User: The target is a DUF523 domain-containing protein, and the binder is a nanobody. Where do they meet?

Target sequence: MNQPGKKLVAVSHCVLNQNAVIHGWERASGAFPFAIELLKQGIAIIQLPCPEFITLGAARPPMTYEEYAQIPNYRKSCQELLQPILQQIQAYQEEGYDYLGMIGINESPNCSITGQRGVLMEEFFTMCEVCGISSDFFEVPVWYSEEHQENMTELLAQFLERE

Starting nanobody: QVQLVESGGGLVQAGGSLRLSCAASGRIDDSYSMAWFRRAPGKEREFVAAIRWSNGRTYYTDSVKGRFTISRDHAKNTVSLQMNSLRPEDTAVYYCAAYNLYRGSDDGSLSWGQGTRVTVSA

Expert: The site is mostly helical. The target's Val130 sits against the binder's Ser33, Ala35, Phe37, Ala50 and Tyr99, while the binder's CDR3 loop follows a glutamine-rich target stretch from Gln79 to Gln90. Numbering is sequential along each chain and follows no antibody scheme. All structures and mutation effects here are computed predictions, not measurements.

User: The first round is A35F/G104T. The binder's Ala35, in CDR1, rests on target Val130, and its Gly104, in CDR3, grazes target Gln83. Does this disrupt association?

Expert: Yes, predicted association is severely disrupted, and no reliable binding pose emerges. Phenylalanine may be too large to fit beside target Val130, though the two mutations are not separated. The starting design remains the parent sequence, on which the next variant is built.

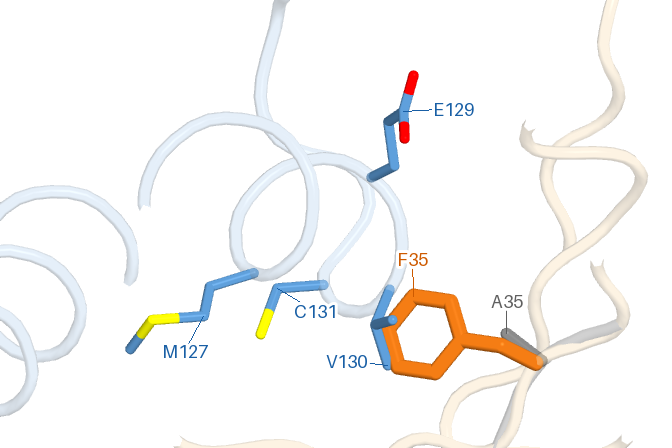
A35F overlaid on the earlier pose, with the old side chain gray, the new one orange, and target Met127, Glu129, Val130 and Cys131 blue. Throughout, dashed lines are the polar contacts of just the one model drawn; only those that persist from model to model count as bonds in the text.

User: The binder's Ser33, in CDR1, also touches target Val130. Sort S33M: stronger binder, weaker binder, or no change?

Expert: A much weaker binder, as predicted, with no dependable placement on the target. Methionine's long side chain probably overfills the space serine occupies. The parent sequence stays.

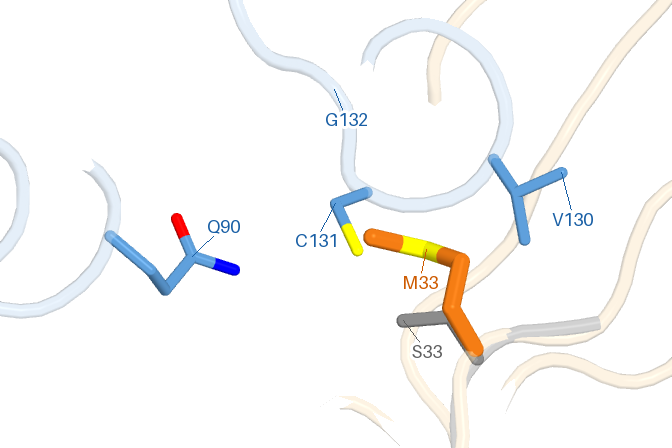
S33M overlaid on the earlier pose, near target Gln90, Val130 and Cys131.

User: The binder's Ala50, in CDR2, meets target Val130. In CDR3, its Tyr99 contacts target Met127, Val130 and Cys131, and its Leu101 contacts target Leu86, Gln87 and Gln90. Does A50F/Y99W/L101N reduce the hold?

Expert: Yes, the modelled hold is greatly reduced, and the complex becomes uncertain. Larger rings could crowd target Val130, while asparagine gives up leucine's nonpolar surface. Any of the three may be responsible, and none is kept.

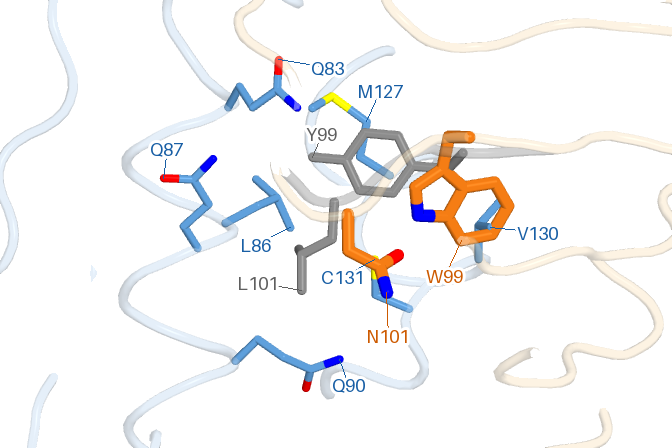
Y99W/L101N overlaid on the earlier pose, near target Leu86, Gln87, Met127 and Val130.

User: The binder's Tyr102, in CDR3, lies against target Gln87. Would Y102R strengthen the grip?

Expert: Yes, it strengthens predicted binding, and this becomes the parent sequence. Arginine only brushes target Gln83 and Gln87, but binder Ser33 and Leu101 now reach target Cys131, and binder Tyr99 reaches target Gln83. The benefit may come indirectly, from how the loops settle.

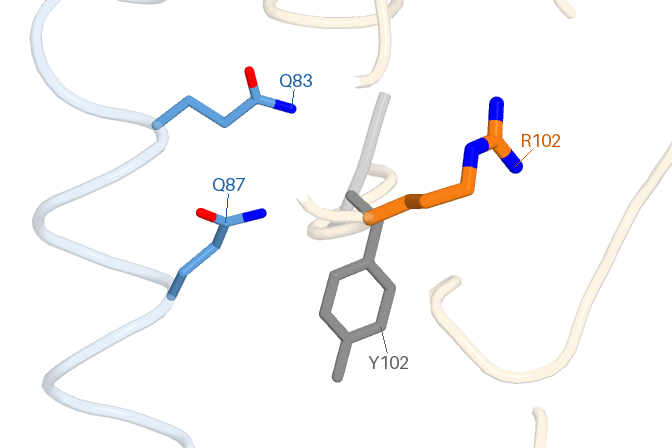
Y102R beside target Gln83 and Gln87.

User: The binder's Tyr59, in CDR2, covers Gly132 in a target loop. Evaluate Y59L: better, worse, or equivalent?

Expert: A worse binder by prediction, so it is dropped. Leucine still touches target Gly132, and binder Arg102 gains a backbone hydrogen bond to target Gln83, so the contacts do not explain the loss. Perhaps a flat ring fits better against glycine's exposed backbone.

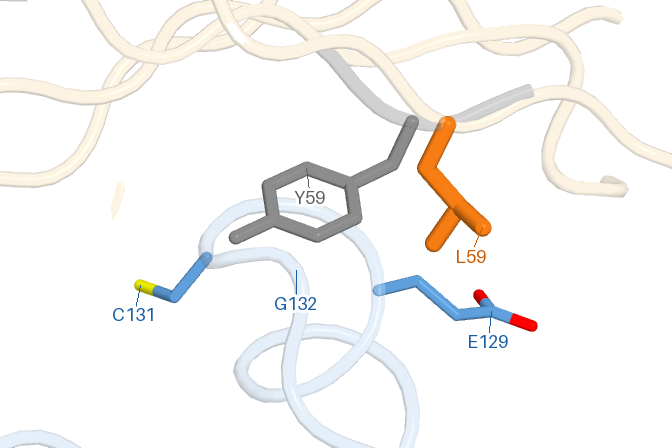
Y59L beside target Glu129, Cys131 and Gly132.

User: The binder's Ser33 now touches target Val130 and Cys131, and its Arg103, in CDR3, skims target Gln87. Does S33L/R103Q disrupt association?

Expert: Yes, computed association is badly disrupted, leaving no trustworthy pose. As with methionine, bulk at binder position 33 is a plausible cause, although R103Q could contribute. The parent sequence stands.

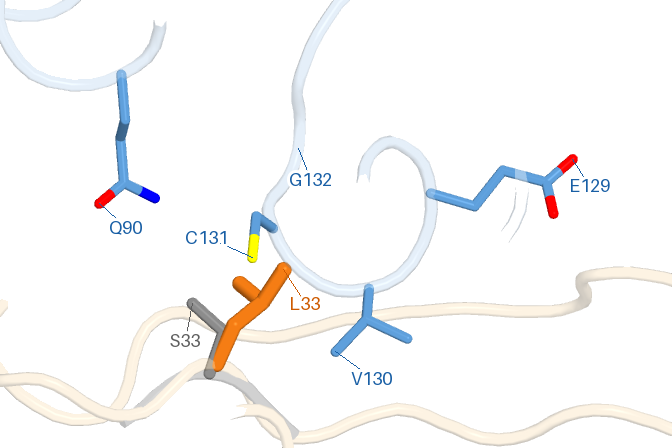
S33L overlaid on the earlier pose, near target Gln90, Val130 and Cys131.

User: At those same two positions, sort S33N/R103G: stronger, weaker, or no change?

Expert: Stronger in the prediction, and both mutations enter the parent sequence. Binder Asn33 keeps serine's contacts and hydrogen-bonds to target Gln90, while binder Tyr99 bonds to the backbone of target Gln79. The new glycine makes little contact but may let CDR3 bend more comfortably. This round alone cannot divide the credit.

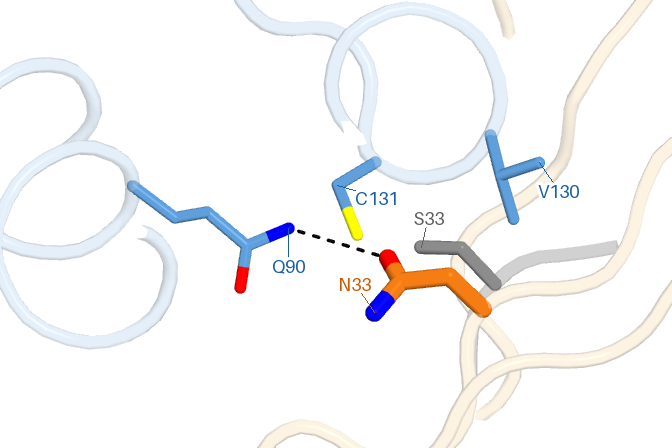
S33N beside target Gln90, Val130 and Cys131.

User: The binder's Arg52, in CDR2, touches target Gln90 and forms a salt bridge with target Glu94. Its Ser109, in CDR3, meets target Lys76 and Gln79. Does R52G/S109R reduce the hold?

Expert: No, the expected hold is about the same, and the parent sequence is retained. Glycine loses the old salt bridge, while binder Arg109 forms one with target Glu80, though close to the like charge of target Lys76. Gains and losses may cancel.

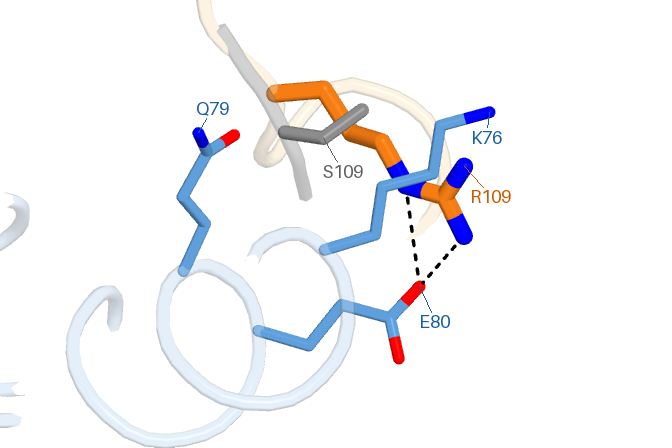
S109R beside target Lys76, Gln79 and Glu80.

User: A35V/R52M/S109N changes that same pair, plus the binder alanine against target Val130. Would it strengthen the grip?

Expert: No, the predicted grip weakens sharply, with no credible pose, and the variant is set aside. Since binder positions 52 and 109 tolerate the previous changes, crowding by the branched valine is a reasonable suspect, but it is not tested alone.

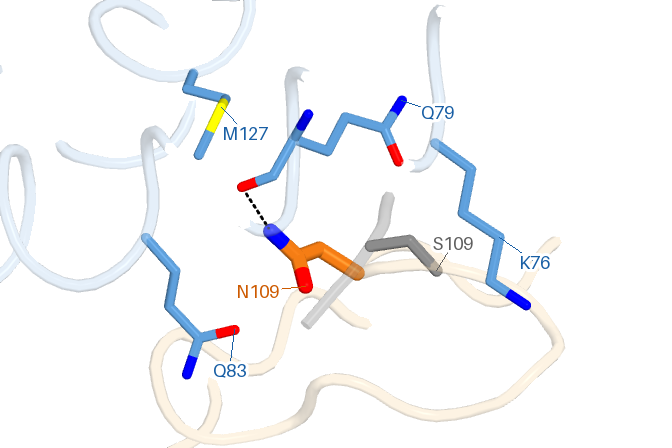
S109N beside target Lys76, Gln79, Gln83 and Met127.

User: The binder's Leu110, in CDR3, nestles against target Gln79 and Met127, with a backbone hydrogen bond to that glutamine. Is L110N better, worse, or equivalent?

Expert: Far worse in modelled binding, so leucine stays. Asparagine keeps the backbone bond and adds a hydrogen bond to target Gln79, but loses target Met127. The added polar contact apparently cannot replace hydrophobic packing on methionine.

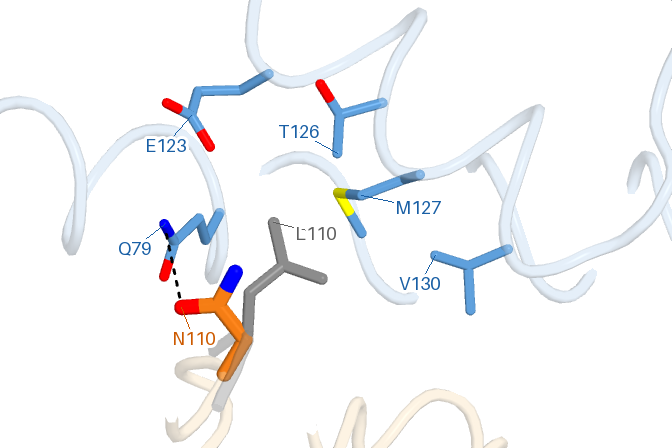
L110N beside target Gln79, Thr126 and Met127.

User: The binder's Asn33 bonds to target Gln90, while its Gly104 and Ser105, in CDR3, have no lasting contacts. Does N33S/G104S/S105Y disrupt association?

Expert: No, predicted association is essentially unaffected, and the parent sequence stays. Binder Ser33 keeps only target Val130, binder Ser104 grazes target Gln83, and binder Tyr105 leans on and hydrogen-bonds to target Glu80. These exchanges may balance, or each may matter little.

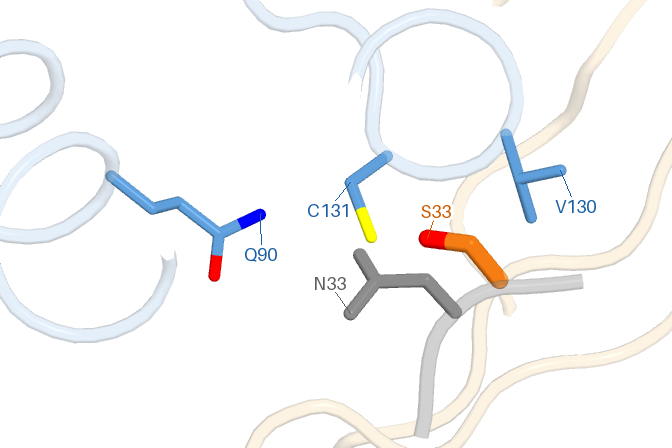
N33S beside target Gln90, Val130 and Cys131.

User: Return to the binder's Leu110, against target Gln79 and Met127. Sort L110R: stronger, weaker, or no change?

Expert: Much weaker by prediction, and it is not kept. Arginine forms a salt bridge with target Glu123 but, like asparagine, loses target Met127. This position seems to need nonpolar surface more than complementary charge.

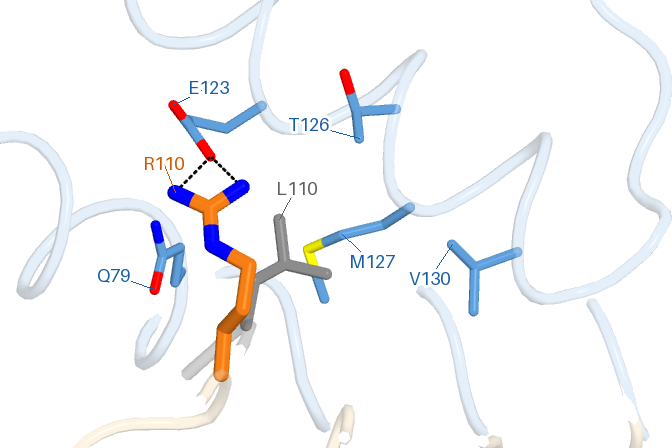
L110R beside target Gln79, Glu123 and Met127.

User: The binder's Asn33 contacts target Gln90, Val130 and Cys131. Its Asn100 and Arg102, in CDR3, make backbone hydrogen bonds to target Gln83. Does N33Q/N100Y/R102N reduce the hold?

Expert: Yes, the computed hold falls steeply, and the binder cannot be placed reliably. Glutamine fits the pattern of longer side chains faring poorly at binder position 33, but the other mutations could distort CDR3. None carries forward.

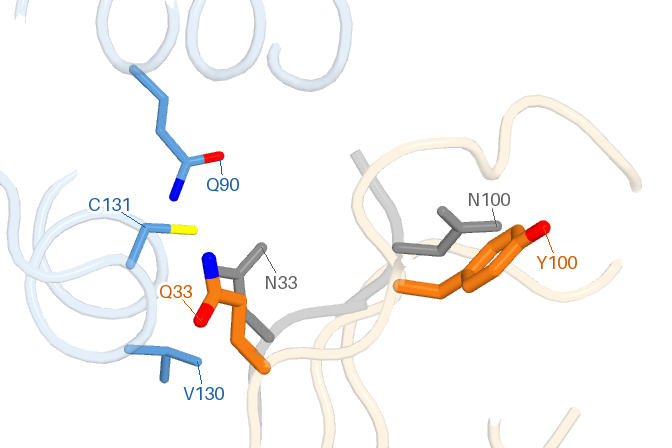
N33Q/N100Y with target Gln90, Val130 and Cys131.

User: Would N33S alone, replacing the asparagine bonded to target Gln90, strengthen the grip?

Expert: No, predicted binding stays roughly where it is, so the parent sequence is unchanged. Serine retains target Val130 but loses target Gln90 and Cys131. Those contacts seem dispensable, which points to R103G as the likelier source of the gain from S33N/R103G.

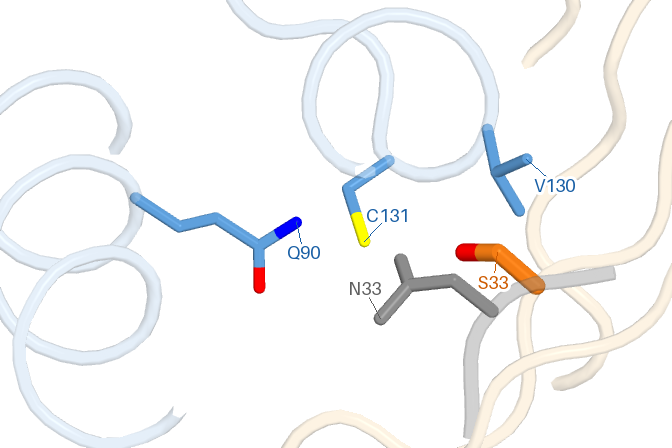
N33S near target Gln90, Val130 and Cys131.

User: N33S/R102Y/G108S changes that asparagine again, along with binder Arg102, whose backbone bonds to target Gln83, and binder Gly108 in CDR3, which skims target Gln79, Glu80 and Gln83. Better, worse, or equivalent?

Expert: A better binder in the prediction, and the new parent sequence. Binder Ser108 settles against target Glu80 and Gln83, binder Tyr102 again lies on target Gln87, and binder Ser33 keeps target Val130. N33S alone is neutral and arginine beats tyrosine at position 102 in an earlier background, so closer packing from G108S is a plausible explanation, though no variant isolates it.

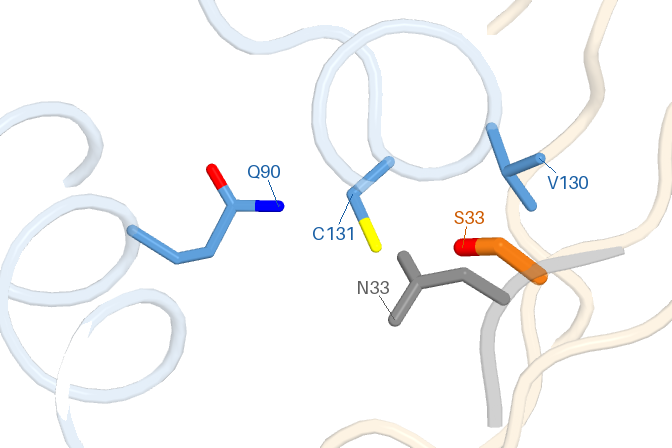
N33S with target Gln90, Val130 and Cys131.

User: The binder's Tyr99 now spans target Met127 and Cys131. Does Y99N disrupt association?

Expert: Yes, modelled association is weakened, so tyrosine stays. Asparagine reaches target Cys131 but not Met127, and binder Ser108 loses target Glu80. The short polar side chain probably covers this hydrophobic patch less well.

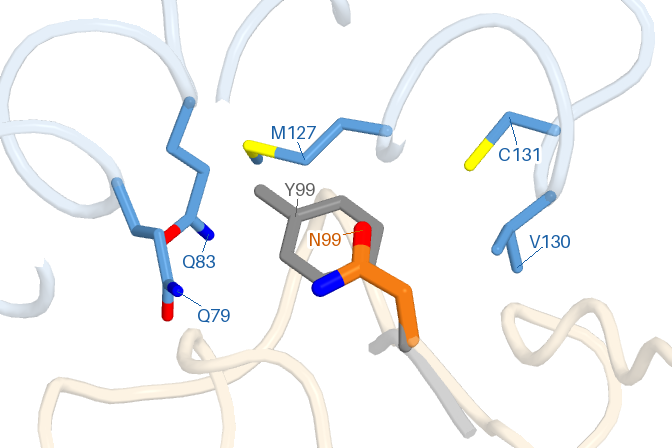
Y99N beside target Met127, Val130 and Cys131.

User: Y99A/L110Y replaces that tyrosine and the binder leucine touching target Gln79, Thr126 and Met127. Stronger, weaker, or no change?

Expert: Weaker, as computed, and neither mutation is kept. Binder Tyr110 preserves leucine's packing partners and hydrogen-bonds to target Glu123, but binder Ala99 touches only target Val130. The binder's framework residues Phe37 and Arg45 also lose target Thr126. Removing one ring may leave a gap while adding the other displaces neighbours, but their effects are not separated.

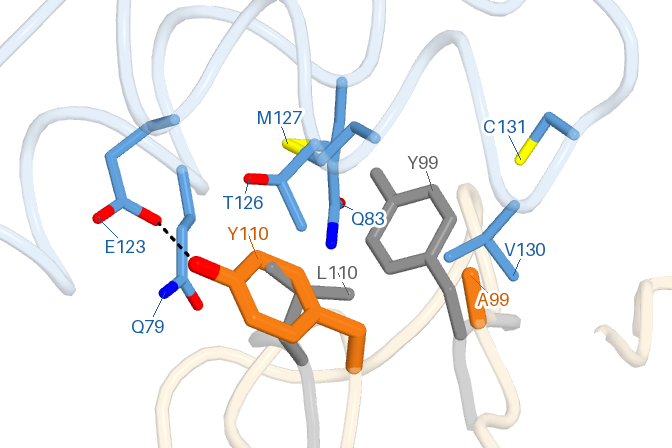
Y99A/L110Y beside target Glu123, Thr126, Met127 and Val130.

User: Which design ranks highest overall?

Expert: The parent sequence left by N33S/R102Y/G108S. It differs from the start only by R103G/G108S, yet is predicted to bind far better, with a confidently modelled interface.

Its sequence: QVQLVESGGGLVQAGGSLRLSCAASGRIDDSYSMAWFRRAPGKEREFVAAIRWSNGRTYYTDSVKGRFTISRDHAKNTVSLQMNSLRPEDTAVYYCAAYNLYGGSDDSSLSWGQGTRVTVSA

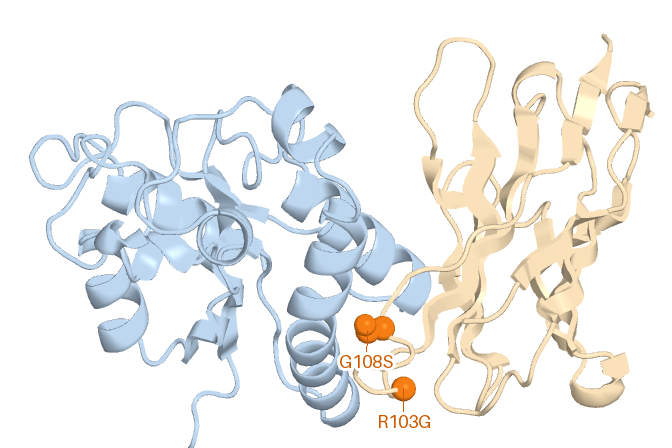
The whole final complex, with the target pale blue, the binder pale orange, and side chains that differ from the start as orange spheres.

User: What does this target want from a binder?

Expert: The predictions favor compact residues around target Val130: serine or asparagine at binder position 33, and probably alanine at 35 and 50. Nearby, the binder's framework residues Phe37, Phe47 and Trp112 cover target Thr126 and Glu129. Target Met127 appears to want hydrophobic cover from binder Tyr99 and Leu110, and target Gly132 is better served by tyrosine than leucine at binder position 59.

Along the target's glutamines, the favored design makes backbone hydrogen bonds from binder Asn100, Leu101 and Leu110, with Leu101 also resting on target Leu86. It carries glycine at 103 and serine at 108. Its Arg52 pairs with target Glu94, a bridge whose loss is tolerated when accompanied by S109R.

The predictions argue against bulk around target Val130, small residues at binder position 99, and trading the packing on target Met127 for a hydrogen bond or salt bridge.